The target is VapC, a bacterial ribonuclease of the kind found in toxin–antitoxin systems. Its binding site is mostly helical, with adjoining loops, and mixes hydrophobic side chains with acidic residues and several arginines.

Target sequence: MLVIDASALVLAVVDTTSRGAAVRQQLLSGVAAPHLVDAECGQALRGLVHRGVLPADRAATSLAAARDLVVQRYPVAPLQSRAWELRDNLSFYNATYVALAEVLDARLLTADRRLATAPGPECPIDLA

The starting binder is a nanobody, numbered sequentially along its chain: QVQLVESGGGLVQAGGSLRLSCAASGRTDSILEYGWFRQAPGKERESVAAILVVADLKHYADSVKGRFTISRDNSKNTVYLQMNSLKPEDTAVYYCAAYGIRSDMRGDDPDYWGQGTQVTVSS

Here is the predicted structure of the unmutated complex.
Amino acid sequence: MLVIDASALVLAVVDTTSRGAAVRQQLLSGVAAPHLVDAECGQALRGLVHRGVLPADRAATSLAAARDLVVQRYPVAPLQSRAWELRDNLSFYNATYVALAEVLDARLLTADRRLATAPGPECPIDLA
Amino acid sequence: QVQLVESGGGLVQAGGSLRLSCAASGRTDSILEYGWFRQAPGKERESVAAILVVADLKHYADSVKGRFTISRDNSKNTVYLQMNSLKPEDTAVYYCAAYGIRSDMRGDDPDYWGQGTQVTVSS
């Protein structure tokens, strides 16, 4: 069981290098995320379009692909208490992904090294 | 944890060329995108060119399109701005900037900035 955050999901749909290919390989068994992942992925892709570095039509295709890569979504409210416990080491957004991975007894995949090395999480965290 | 150092600025006649360099050091594998910005006296800082390194895609402001070229030498962790057919209105301080990979990816502003290098184009 693998939980994915927005950073790794964006790389999966945008990064055309071997790094992107490696991330996509890890997702073949399907991934889970909190519902907020869709908004974060959309915001990230919107930023790339707004800055002009990604064409809008490619971003739209990438957004649809990201939506389809996540096969199971979870509500955030039940994760709130555990995410709050992690607040001294993690942003609340990151803590939500960690809390989900812990509840599911799953690994968390992230592209953010700071999250991958943070103290507090009780789930394994893989760096994309 | 990423440092950016610009070089290559100077004084040049209109119609001339300059090549700016931005040497990146530190955790450069965490960089998603590099950009060149400029700020002329009395004006707001503006984007000039950008490169999305993970997809090798480039963007240029309309005012420099066809005259400026952004490029990257991965082996040297260096980003370049080749500026041709320079005009007096290109006079500005030029800044290298970078966007890092972050777990939430919510911000639109660069995470890292260089010190800037002056480009002056005389008529």

All structures and binding effects here are computed estimates that only experiments could confirm. Each mutant is built on the current lead, the best design so far, and compared with it.

Bottom line on D29W with V54N: much poorer predicted binding, and no reliable placement on the target. In the starting design, Asp29 in CDR1 forms a salt bridge with target Arg113. Val54 in CDR2 rests against target Asp15 and makes backbone hydrogen bonds with target Thr16. Tryptophan removes the charge and asparagine makes a nonpolar contact polar, so either could be responsible.

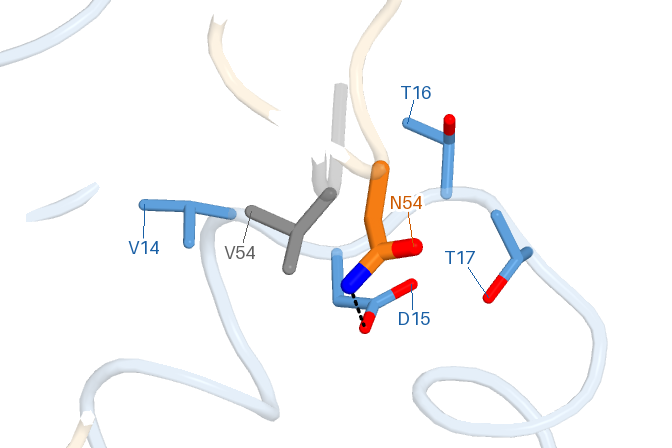
V54N beside target Val14 to Thr17, with the old side chain gray, the new one orange and target residues blue. The close-ups each come from a single predicted structure, whose polar contacts are dashed; the text counts only contacts that most of the models share.

The predicted effect of L57A with S103L is strongly detrimental, again leaving the pose uncertain. Leu57 in CDR2 covers target Val53 and Leu54, while Ser103 in CDR3 hydrogen-bonds to target Asn94 and Asp112. Alanine shrinks a hydrophobic contact, and leucine may crowd a polar spot.

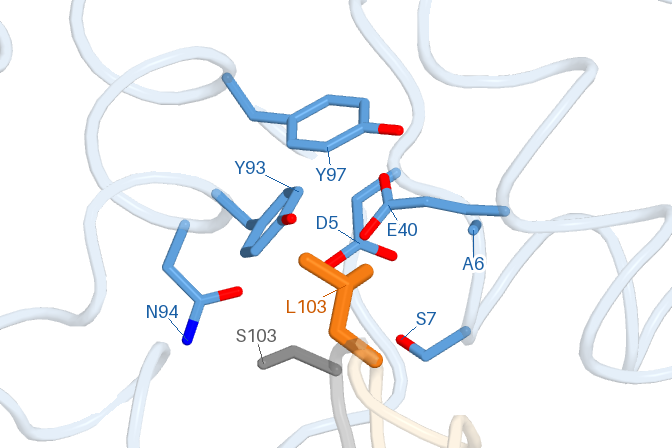
S103L near target Glu40, Tyr93 and Asn94.

Following R27V and V54N, the modelled complex shows severely impaired binding and no dependable arrangement. Arg27 in CDR1 lies against target Arg113, so valine might have relieved repulsion. Both mutants containing V54N fare badly, which casts suspicion on that swap without isolating it.

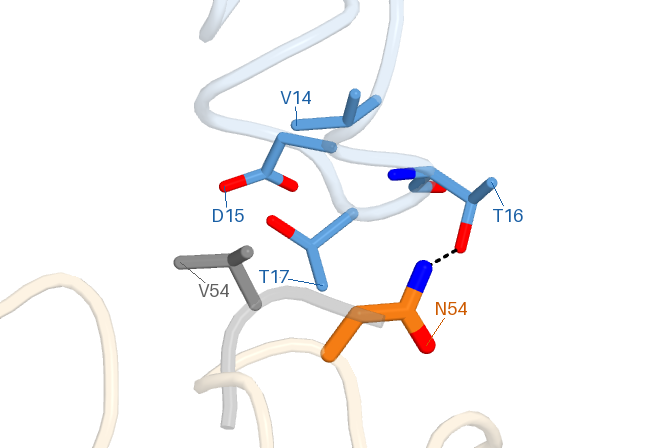
V54N alongside target Val14, Asp15, Thr16 and Thr17.

Bottom line on L57A with G107N: poorer predicted binding. Ala57 only grazes target Val53 and no longer reaches target Leu54. In CDR3, position 107 trades a faint contact with target Arg51 for one with target Gln43, and binder Arg106 leaves target Tyr93. Lost hydrophobic coverage is a plausible cause.

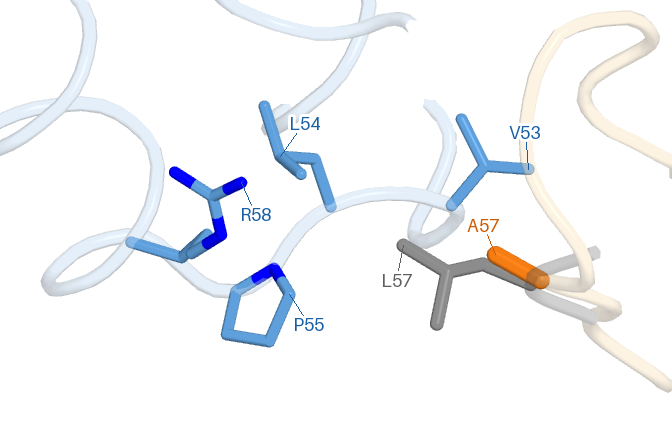
L57A facing target Val53, Leu54, Pro55 and Arg58.

The computed effect of R102D with M105W, both in CDR3, is favorable, and this mutant becomes the current lead. Arg102 sat near the like charge of target Arg114; aspartate forms a salt bridge there, although it also lies against the acidic target Asp112. Met105 touched target Ser7, Val10 and Ala44. The larger tryptophan spans target Val10, Glu40, Gln43 and Ala44, with a backbone hydrogen bond to Gln43.

Elsewhere, binder Ile101 gains contact with target Ser7 and Val10, and binder Asp29 gains a backbone hydrogen bond with target Arg19, while binder Ser103 loses its bonds. Charge pairing and broader packing may both help, but their shares are unknown.

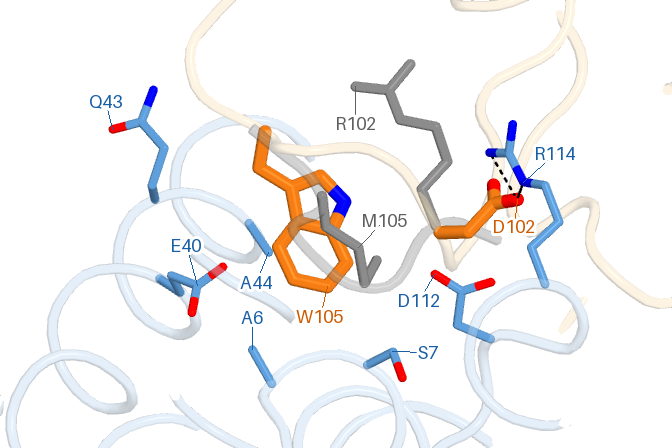
M105W and R102D with target Glu40, Gln43, Ala44, Asp112 and Arg114.

Following E33S and D108Y, predicted binding is badly impaired, and the nanobody finds no convincing position. In the current lead, Glu33 in CDR1 pairs with target Arg51 and touches target Val53, while Asp108 in CDR3 pairs with target Arg46. Removing both acids probably leaves this basic stretch without charge partners.

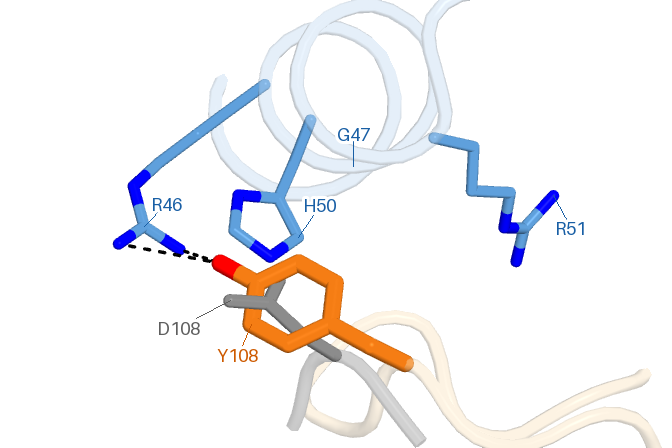
D108Y near target Arg46, Gly47, His50 and Arg51.

Bottom line on D29N with L32Q: far poorer predicted binding, with no trustworthy pose. Asp29 has its backbone bond with target Arg19, and Leu32, also in CDR1, brushes target Leu11 and Leu48. Losing an acid near arginines or putting an amide beside leucines could hurt, though such modest contacts hardly explain so large a drop.

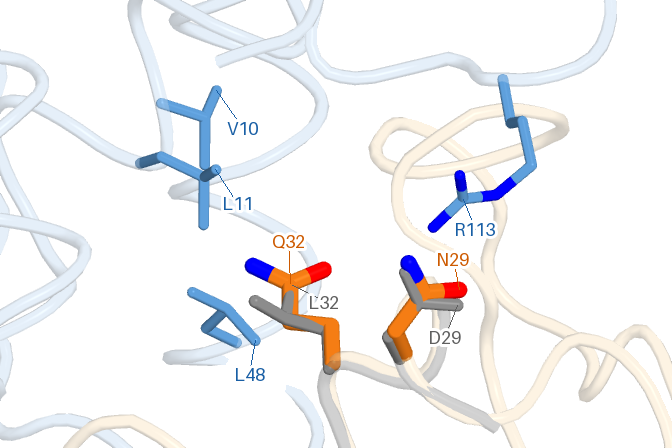
D29N and L32Q, overlaid on the earlier design's pose, with target Val10, Leu11, Leu48 and Arg113.

The predicted effect of E33Y with I101F is highly detrimental, and the complex cannot be modelled with confidence. Tyrosine cannot replace Glu33's salt bridge to target Arg51. Ile101 nestles against target Ser7, Val10, Leu11 and Ala111, where a phenyl ring may not fit.

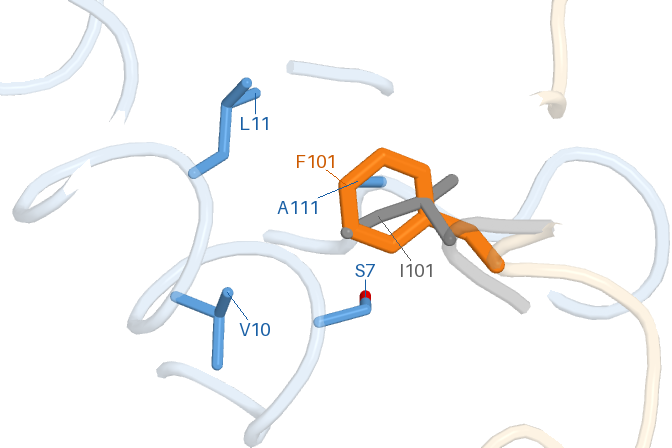
I101F among target Ser7, Val10, Leu11 and Ala111.

Following G100L and W105F in CDR3, the complex shows essentially unchanged predicted binding, so neither swap is kept. Position 100 has no steady target contact with either side chain. Phe105 retains only target Ala44 from tryptophan's footprint, and binder Asp102 loses its salt bridge, though binder Arg27 escapes the repulsion of target Arg113. These contacts do not readily explain the tie.

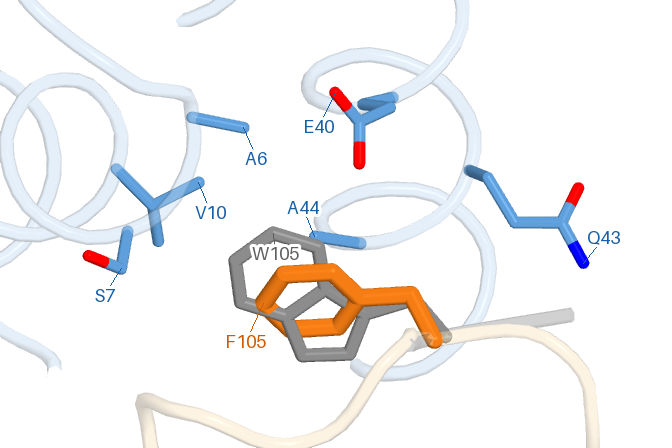
W105F near target Val10, Glu40, Gln43 and Ala44.

Bottom line on D102R with W105R: predicted binding is about the same, and the current lead stands. Arg102 again meets target Arg114, Arg105 just skims target Gln43, and binder Ile101 loses target Ser7 and Val10. However, binder Ser103 regains hydrogen bonds to target Asn94 and Asp112, which may compensate. CDR3 seems to have more than one workable arrangement.

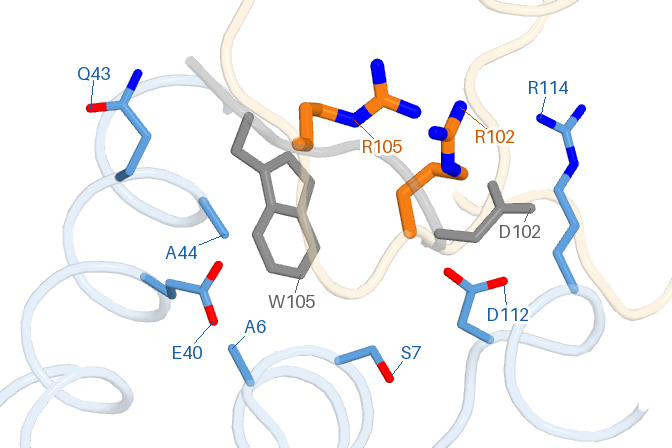
W105R and D102R with target Glu40, Gln43, Asp112 and Arg114.

The modelled effect of R27K with I101V on binding is detrimental. Lys27 still lies against target Arg113, without the close meeting of like charges. The shorter Val101 keeps target Ser7, Leu11 and Ala111 but misses target Val10, and binder His59 loses target Val53. Together with the phenylalanine mutant, this hints that isoleucine's size suits position 101.

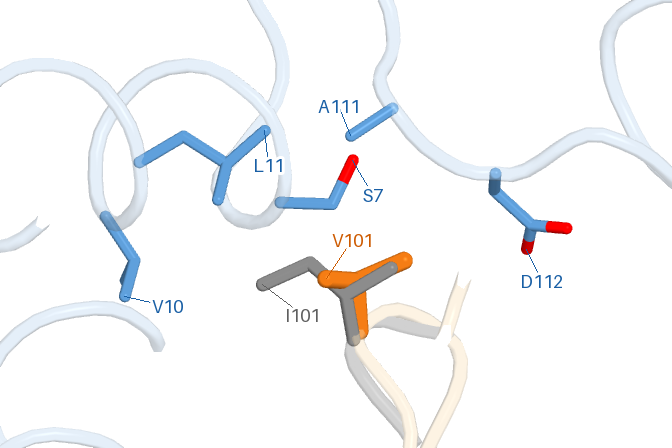
I101V beside target Ser7, Val10, Leu11 and Ala111.

Following Y34M in CDR1 and G107N, the complex shows improved predicted binding, and both swaps enter the current lead. Neither position steadily touches the target, before or after. Binder Arg27's charge moves away from target Arg113, so an indirect effect on loop shape is possible. Finding G107N here also makes L57A the likelier culprit in their earlier pairing.

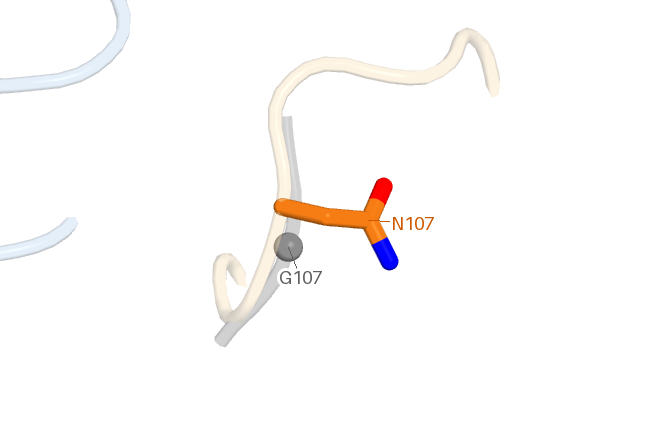
G107N, with no target residue close enough to draw.

Bottom line on H59K with Y99F: poorer predicted binding. Lys59 in CDR2 keeps histidine's contacts with target Gly52 and Val53, Phe99 in CDR3 still leans on target Arg51, and binder Leu52 even gains target Leu54. The contacts leave the decline unexplained, although extra positive charge near an arginine or the missing hydroxyl might matter.

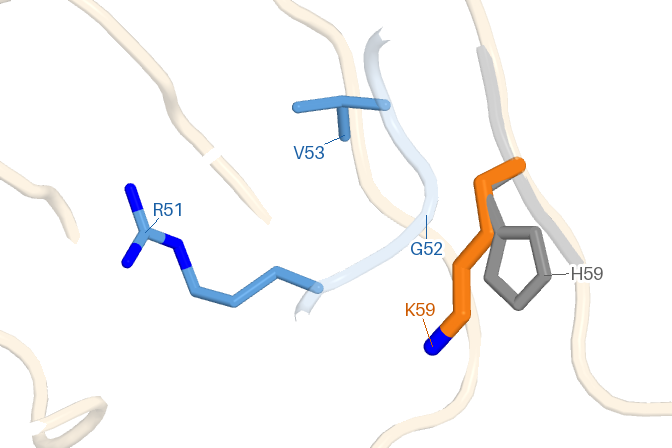
H59K next to target Arg51, Gly52 and Val53.

The predicted effect of G100L with S103G is favorable, and this mutant takes over as the current lead. By now Ser103 has no lasting target contact, and neither new residue makes one. Leucine restricts the backbone while glycine frees it, so the pair may help CDR3 settle into a better shape.

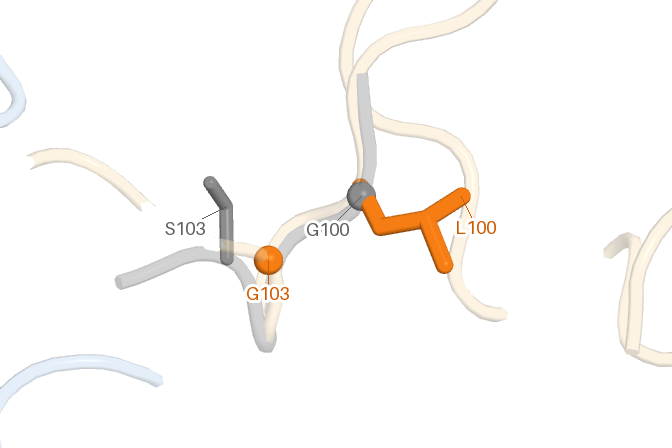
S103G and G100L, with no target residue near enough to show.

Following D102R and W105Y, the modelled complex shows greatly impaired binding. Arg102 replaces the salt bridge to target Arg114 with repulsion. Tyr105 contacts target Ala6, Gln43 and Ala44 and makes a backbone bond with target Glu40, but loses target Ser7 and Val10. Binder Ile101 also loses target Val10, and binder Val54 loosens its hold on target Val14 and Thr16.

New hydrogen bonds from binder Gly103 to target Asp112 and binder Asp104 to target Ser91 evidently fall short. D102R was tolerated earlier, so the damage may come from tyrosine or from the altered loop, which now lacks Ser103.

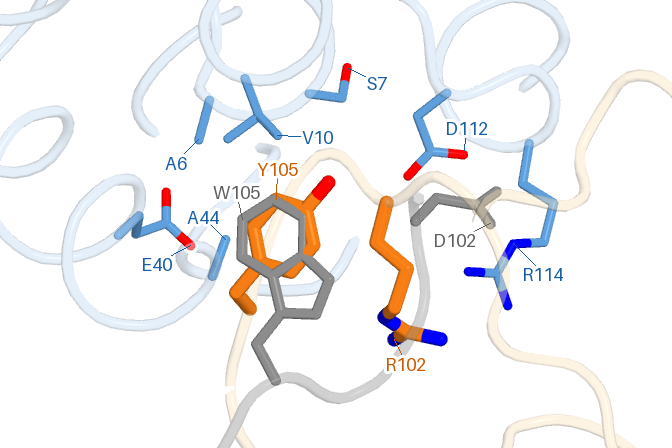
W105Y and D102R with target Val10, Glu40, Ala44, Asp112 and Arg114.

The best design overall carries Y34M, G100L, R102D, S103G, M105W and G107N. It has a confidently modelled interface and is predicted to bind far better than the start.

Final sequence: QVQLVESGGGLVQAGGSLRLSCAASGRTDSILEMGWFRQAPGKERESVAAILVVADLKHYADSVKGRFTISRDNSKNTVYLQMNSLKPEDTAVYYCAAYLIDGDWRNDDPDYWGQGTQVTVSS

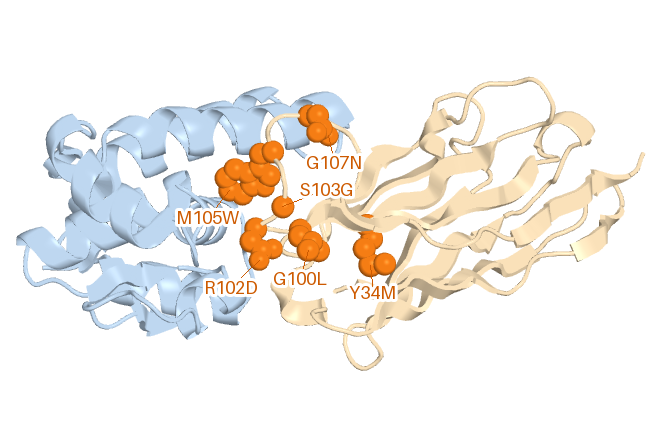
The final complex, with the target pale blue, the binder pale orange and side chains that differ from the start as orange spheres.

The predictions favor a binder that meets this target's arginines with acids: Asp29 for target Arg113, Asp102 for target Arg114, and Glu33 and Asp108 for target Arg51. They also favor fitted hydrophobic contacts, with Ile101 and Trp105 around target Val10, Leu57 on target Leu54, and Val54 along the target's Val14 to Thr16 stretch. Binder His59 and Tyr99 are best retained, while Met34, Leu100, Gly103 and Asn107 may help indirectly.

Avoid removing the CDR1 acids, shrinking Leu57, resizing Ile101, making position 54 polar or putting bulk at 103. Positions 102 and 105 accept some alternatives, but arginine paired with tyrosine there is strongly disfavored. Because every mutant carries two swaps, each single-position preference remains an inference.